Nanobody replacements against an HTH merR-type domain-containing protein

The surface that the nanobody covered on this HTH merR-type domain-containing protein combined helices and loops. Leucines, alanines and a tryptophan supplied its nonpolar part, alongside glutamines, aspartates, arginines and exposed loop backbone.

Target sequence: MYIGEIARLAGTSPKALRHYEALGLLGDVRRSGAYRVYTQQDLAQVRLIRQAQALGFRLAELLPILAGDDTDWAALSQHIAAKRAQVRQDIARLRQLDAQLGDIDAEIHDCLARQRQQAA

Starting nanobody: QVQLQESGGGLVQPGGSLRLSCAASGFDINLSFMYWVRQAPEKGLEWVSTIILAIGLIYYADSVKGRFTVSRDNAKNTLYLQMNSLKPEDAAQYYCAKGKGGFSHGDYPYRGQGTQVTVSS

Modelled complex:
């Protein structure tokens, strides 16, 4: 299949596929004359890359997993640990923001309750 | 040494079923990208499935999706291909393969001798 069809089937663009190739994430893409030719196995590879991107992995983090002679599971584990640490920092920051908003809202409700009692 | 041995091929009627086995030694199938590929007479290798057991992902070619299912037995370091609703176009020499990392471009240097599947009408 040509670049337009694999892009459509994978839910991506020809530009993204050329980017994956340039980064070495697709390996050596076969050609028929001037045109790139993709297989269903290439489609499975593109879908794997897109699933990893949806989890927040950068494309550069995927290269040592996909391109080596054997999959470097230790490197993948290190990248996952780093991603989890970043996510935990974001969760902590968002929890602090939620607590700050809760404190503001509680003060507003206290003020409104005093206002209603004074009116009563 | 990386070694792969396929078995379980045979003659089956259209609509029949077979289960292929891939016994691996010299590496852990859970720590590799594994593939099923097949070769019909006078044709090149056709990709059937990509298996990444460490993360539980299995991809199938459209021609076999819904009919073929991959499974494993970790105690035996063995990968299986359950083939149901077999068609004449499924007749081929079947190979399991270990990837060089997460790529293959139709070049499967780590594969066994294969096992023949014949579907007679």
């Amino acid at each position: 299949m040509y670049i337009g069809e694999i892009a459509r089937l994978a839910g991506t663009s020809p530009k993204a596929l050329r980017h994956y190739e340039a980064l070495g994430l697709l390996g050596d893409v076969r050609r028929s004359g001037a045109y790139r030719v993709y297989t269903q196995q290439d489609l499975a590879q593109v879908r794997l890359i897109r699933q990893a991107q949806a989890l927040g992995f950068r494309l550069a983090e995927l290269l040592p997993i996909l391109a080596g002679d054997d999959t470097d599971w230790a490197a993948l584990s290190q990248h996952i640990a780093a991603k989890r640490a970043q996510v935990r920092q974001d969760i902590a920051r968002l929890r602090q923001l939620d607590a700050q908003l809760g404190d503001i809202d509680a003060e507003i409700h206290d003020c409104l309750a005093r206002q209603r009692q004074q009116a009563a | 040494q990386v070694q792969l041995q396929e078995s379980g091929g045979g003659l089956v009627q259209p609509g029949g079923s077979l289960r292929l086995s891939c016994a691996a030694s010299g590496f852990d199938i859970n720590l590799s990208f594994m593939y099923w590929v097949r070769q019909a007479p006078e044709k090149g290798l056709e990709w059937v499935s990509t298996i990444i057991l460490a993360i539980g992902l299995i991809y199938y070619a459209d021609s076999v999706k819904g009919r073929f299912t991959v499974s494993r037995d970790n105690a035996k370091n063995t990968l299986y291909l359950q083939m149901n609703s077999l068609k004449p176009e499924d007749a081929a020499q079947y190979y399991c393969a270990k990837g060089k990392g997460g790529f293959s471009h139709g070049d499967y240097p780590y594969r066994g001798q294969g096992t023949q599947v014949t579907v007679s009408s």

All structures and binding changes came from computational prediction, and none was measured. Residues were numbered sequentially along each chain, without an antibody numbering scheme. Every replacement was made in the binder, on the best design so far.

Step 1 was Lys100Met, predicted to be a worse binder. In CDR3, the lysine had rested against target Asp69. The variant could not be placed reliably, so its contacts were unknown, but removing a positive charge beside an acidic loop was a plausible cost.

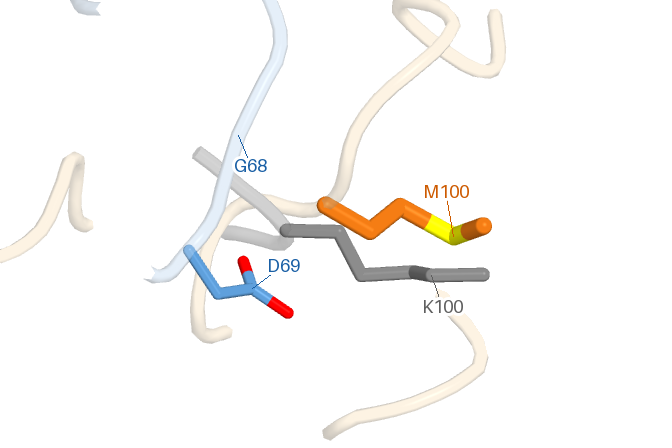
Lys100Met near target Gly68 and Asp69, with the old side chain gray, the new one orange and target residues blue. These views use one predicted model apiece and draw its polar contacts as dashes; the text goes by what most predictions agree on, which may be fewer bonds.

In step 2, the binder bearing Tyr35Asn was predicted to engage the target about as tightly as the starting design. Both side chains at this CDR1 position only grazed target Gln41. Binder Ile52 and Gly102 lost contacts with target Leu48 and Leu66, respectively, without evident cost. The replacement was not kept.

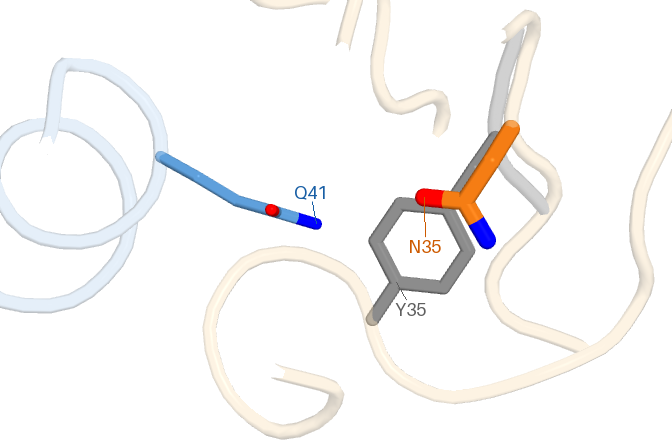
Tyr35Asn beside target Gln41.

With Ile52Met + Gly102Asn in place at step 3, the modelled binder appeared to underperform the starting design. Ile52 in CDR2 had packed against target Leu48, and Gly102 in CDR3 had shared a backbone hydrogen bond with target Leu66. No dependable complex emerged, and neither replacement could be blamed separately.

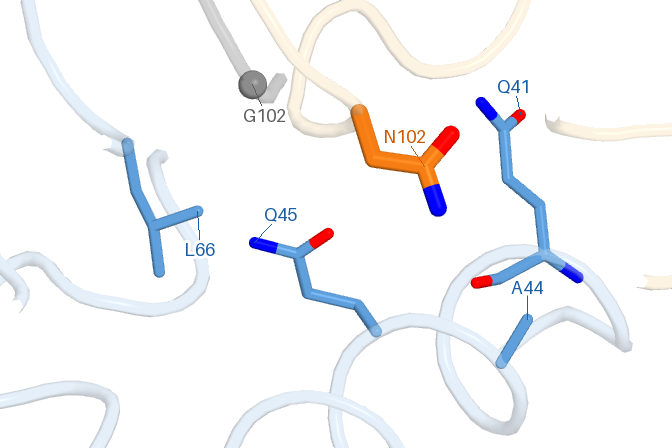
Gly102Asn overlaid on the earlier pose, near target Gln45 and Leu66.

Following Leu57Ile + Gly106Arg in step 4, predicted binding was enhanced, and both were kept. Position 57 in CDR2 stayed marginal to the interface. In CDR3, the arginine lay against target Arg30, which glycine had hardly reached, while binder Tyr59 gained a hydrogen bond to the backbone of target Leu48. The added contacts may have outweighed repulsion between the arginines.

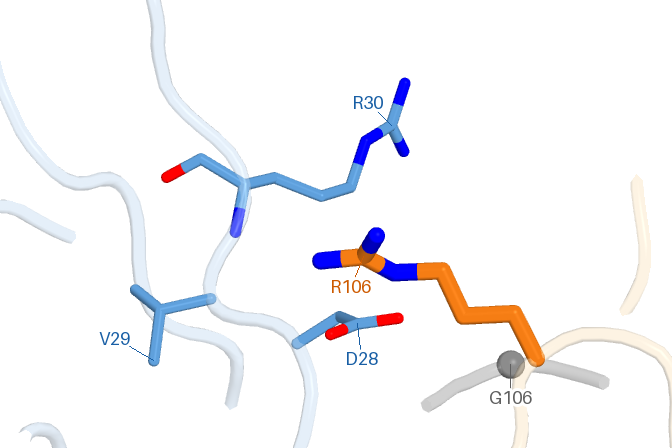
Gly106Arg beside target Asp28, Val29 and Arg30.

Computed affinity after Phe33Tyr + Phe103Thr, step 5, stood far below that of the best design so far. Phe33 in CDR1 had covered target Leu48, Leu66 and Trp73, and Phe103 in CDR3 a patch including target Leu25, Leu26 and Leu66. The variant had no reliable placement, perhaps because hydroxyl groups suited these nonpolar surfaces poorly.

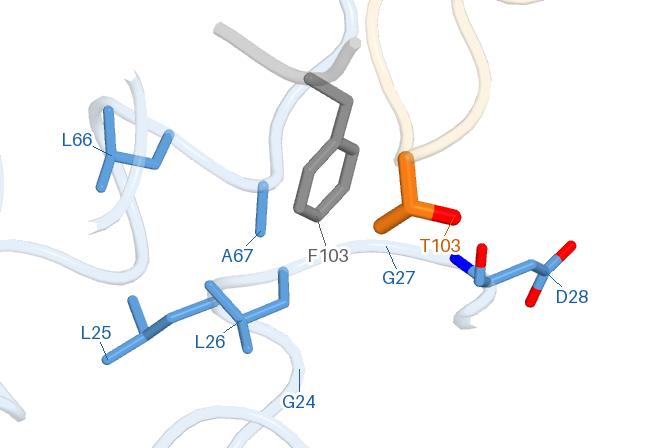
Phe103Thr overlaid on the earlier pose, among target Leu25, Leu26, Leu66 and Ala67.

Step 6 was Phe33Met + Arg106Gln, predicted to be a much worse binder. The pair removed the aromatic ring from target Leu48, Leu66 and Trp73, and the arginine from target Arg30. A flexible methionine may have substituted poorly for the flat ring, but the complex was uncertain and the effects inseparable.

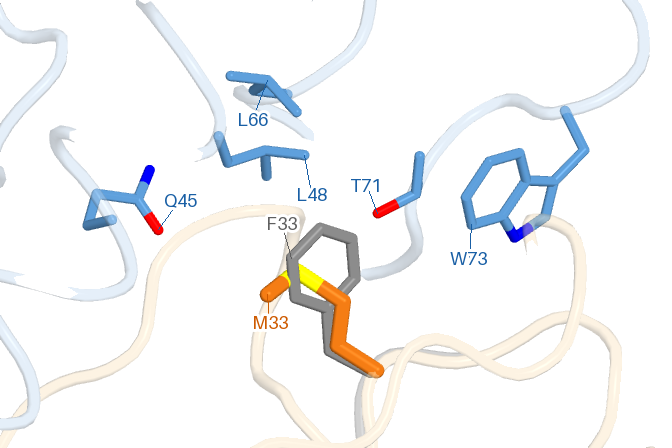
Phe33Met among target Leu48, Leu66 and Trp73.

In step 7, the binder bearing Ile55Leu + Ser104Asn was predicted to engage the target more tightly, and both were carried forward. Leu55 in CDR2 settled against target Trp73, which isoleucine had only brushed. Asn104 in CDR3 gave up the serine's hydrogen bond to target Gln41 and held no steady contact. Better tryptophan packing seemed the likelier explanation, though it was not tested alone.

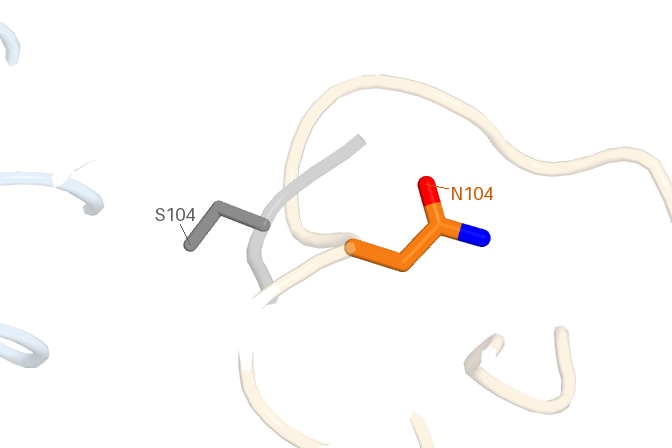
Ser104Asn with the old binder overlaid on the new pose, and no target residue near enough to draw.

With Phe103Asp in place at step 8, the modelled binder fell far short of the best design so far. The ring had contacted target Leu25, Leu63, Leu66 and Ala67, whereas aspartate only skimmed target Gln41. A carboxylate is costly to bury among leucines, which probably explained why it left the patch.

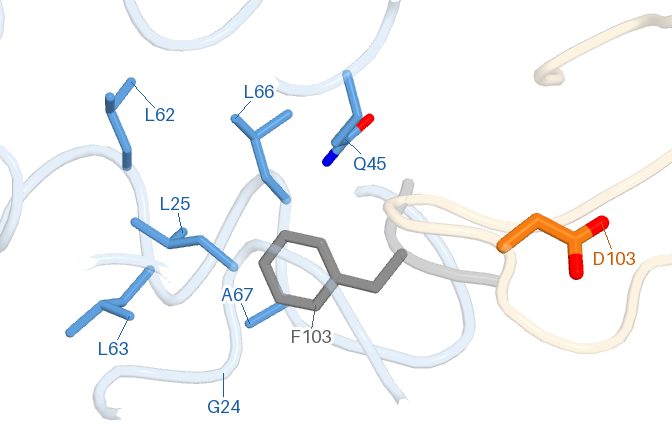
Phe103Asp with target Leu25, Leu63, Leu66 and Ala67.

Following Tyr59Asn + Gly99Ala in step 9, predicted binding was sharply reduced. Asn59 in CDR2 still touched target Ala44 but lost the tyrosine's hydrogen bond to target Gln51, and binder Phe33 and Ile52 came off target Leu48. Position 99 in CDR3 made little contact either way. Shorter reach at 59 or an altered loop shape could have been responsible.

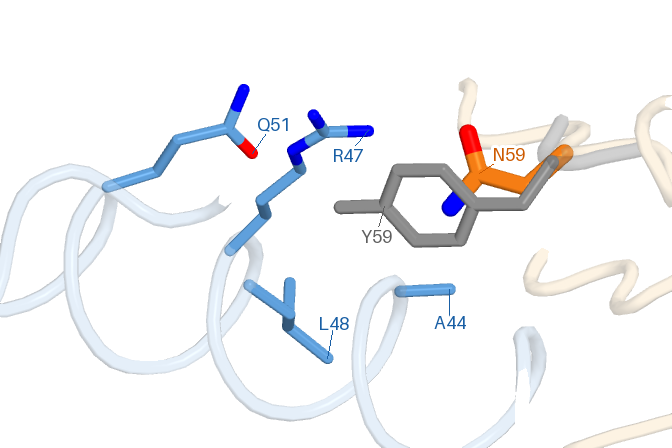
Tyr59Asn near target Ala44, Leu48 and Gln51.

Computed affinity after Tyr59Thr + Gly101Glu, step 10, stood far below that of the best design so far. Tyr59 had hydrogen-bonded to target Gln51, and Gly101 in CDR3 to the backbone of target Gly68 and Asp69. No trustworthy structure resulted, although glutamate might have been repelled by that acidic loop.

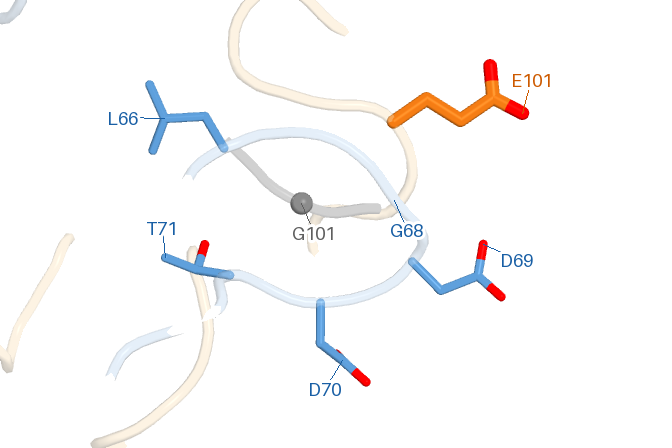
Gly101Glu overlaid on the earlier pose, beside target Gly68, Asp69 and Asp70.

Step 11 was Leu31Arg, predicted to be a worse binder. This CDR1 position kept both its backbone hydrogen bond and its packing with target Trp73. However, binder Phe33 lost that tryptophan and binder Asp62 lost a hydrogen bond to target Gln40, suggesting an indirect cost.

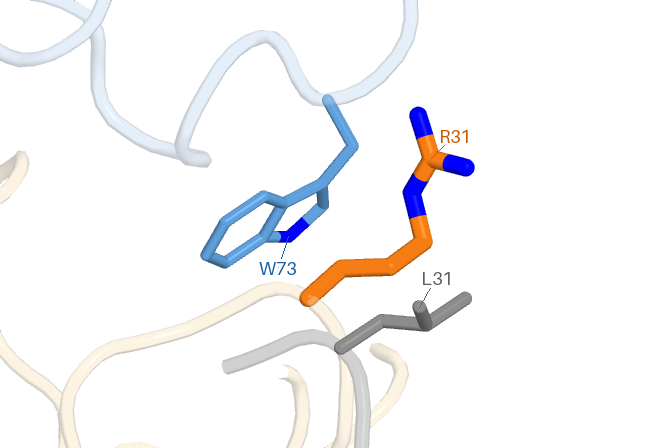
Leu31Arg beside target Trp73.

In step 12, the binder bearing Thr50Arg was predicted to engage the target far less tightly. The small CDR2 threonine had scarcely reached target Gln41, so lost contacts did not explain the result. The variant could not be placed with confidence; possibly there was no room for a long, charged side chain.

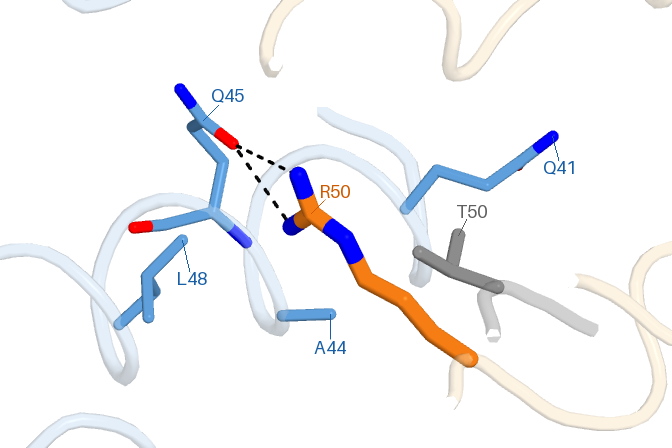
Thr50Arg near target Gln41, Ala44, Gln45 and Leu48.

With Phe103Ile in place at step 13, the modelled binder appeared to outbind the best design so far, and it was kept. Isoleucine held target Leu25 and Leu66 but let go of Leu63 and Ala67. Fewer contacts did not explain a gain, though a compact side chain that stayed nonpolar, unlike aspartate or threonine, may have fitted more comfortably.

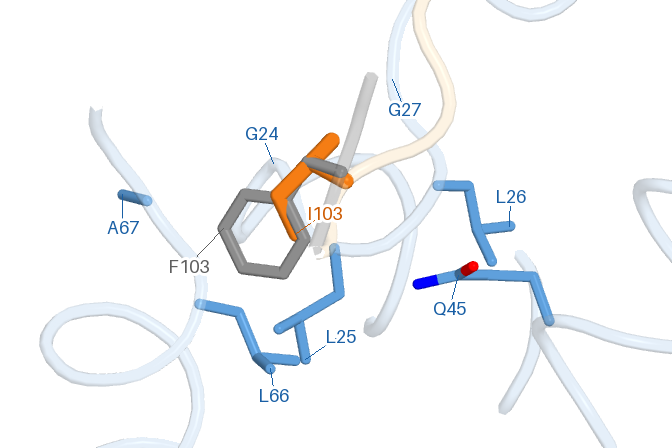
Phe103Ile among target Leu25, Leu66 and Ala67.

Following Leu31Trp + Gly102Trp in step 14, predicted binding was greatly reduced. Trp31 preserved the contacts with target Trp73, while Trp102 kept its backbone bonds and added contacts with target Leu48, Leu66 and Thr71. Yet binder Phe33 and Ile103 both lost target Leu66, and Ile103 also lost target Leu25. The bulky ring at 102 may have displaced more useful packing.

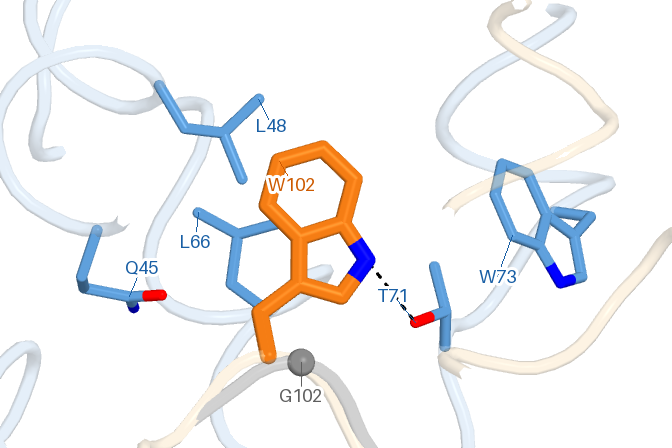
Gly102Trp among target Leu48, Leu66 and Thr71.

Computed affinity after Arg106Lys, step 15, stood above that of the best design so far, and lysine was retained. By then the arginine had a salt bridge to target Asp42 and a hydrogen bond to the backbone of target Asp28. Lysine kept both and added packing and another hydrogen bond with Asp28. Binder Asn104 also bonded to that residue's backbone, and Ile103 reached target Ala67, suggesting that the slimmer cation let CDR3 sit closer.

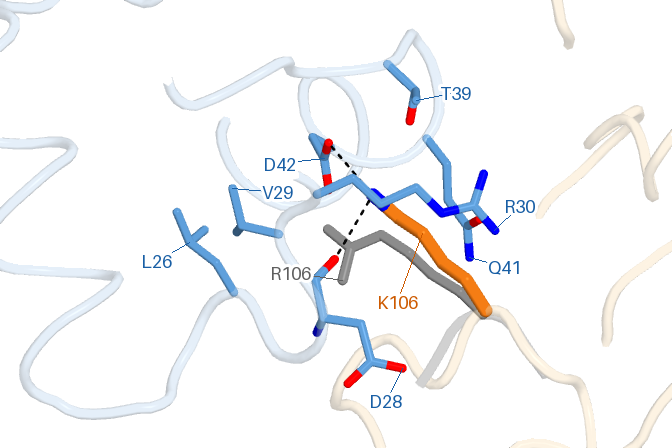
Arg106Lys near target Asp28, Arg30 and Asp42.

Step 16 was Gly101Tyr, predicted to be a much worse binder. Tyrosine leaned on target Gly68 and Asp69 but lost the glycine's backbone hydrogen bonds to them, and binder Lys100 came away from Asp69. Pairing these backbones probably required the small size or flexibility of glycine.

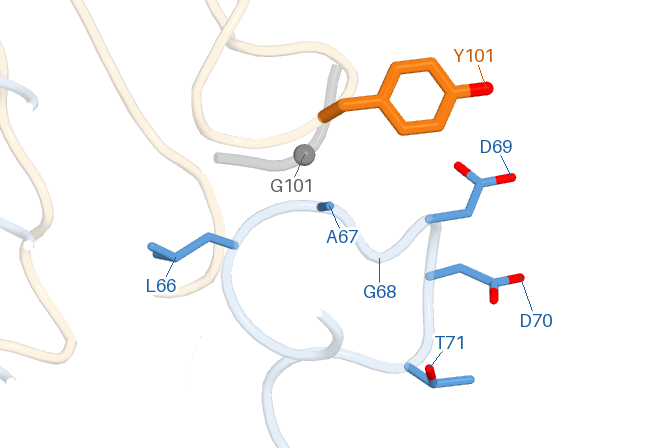
Gly101Tyr beside target Gly68 and Asp69.

In step 17, the binder bearing Ile52Met + Lys106His was predicted to engage the target far less tightly. Met52 kept target Trp73 but lost Leu48. Histidine, usually uncharged, made a hydrogen bond in place of the salt bridge to target Asp42, and backbone bonding to target Asp28 diminished. Either replacement could have contributed.

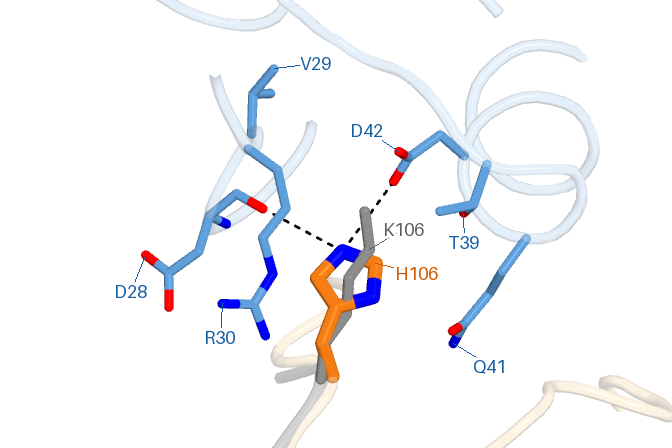
Lys106His near target Asp28 and Asp42.

With Tyr59Asp + Gly101Leu in place at step 18, the modelled binder appeared to underperform the best design so far by a wide margin. Asp59 kept target Ala44 but lost Leu48 and Gln51. Leu101 abandoned the backbone bonds to target Gly68 and Asp69 for packing against Gln45 and Leu66, and binder Gly102 lost its bond to Leu66. The new packing apparently could not repay these losses.

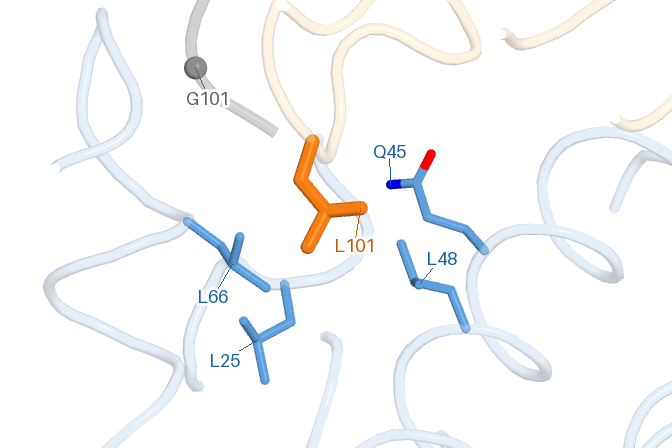
Gly101Leu with the old binder overlaid on the new pose, near target Gln45 and Leu66.

The best design overall came from step 15 and was predicted to bind far better than the start, with a confidently modelled interface. It carried Ile55Leu + Leu57Ile + Phe103Ile + Ser104Asn + Gly106Lys.

Final nanobody: QVQLQESGGGLVQPGGSLRLSCAASGFDINLSFMYWVRQAPEKGLEWVSTIILALGIIYYADSVKGRFTVSRDNAKNTLYLQMNSLKPEDAAQYYCAKGKGGINHKDYPYRGQGTQVTVSS

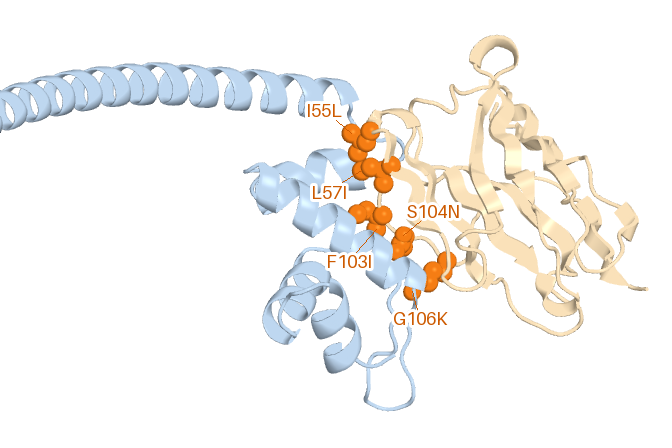
The final complex, with the target pale blue, the binder pale orange and side chains that differ from the start as orange spheres.

Taken together, the predictions favored nonpolar cover for the target's leucines and tryptophan. Binder Ile103 suited target Leu25, Leu66 and Ala67. Binder Phe33 spanned target Leu48, Leu66 and Trp73, with binder Leu31, Ile52 and Leu55 gathered around the tryptophan. The long aromatic Tyr59 reached target Gln51, although positions 33, 52, 55 and 59 were only ever changed in pairs. Framework Trp47 and Asp62 met target Gln40 but went untested.

Along the target's loops, the predictions favored binder glycine at 101, and probably 102, for close backbone pairing. They also favored lysine at 100 beside target Asp69, and at 106 between target Asp28 and Asp42. They disfavored negative charge at 103, arginine at 31 or 50, and bulk in place of the glycines at 101 and 102, even where it added contacts of its own.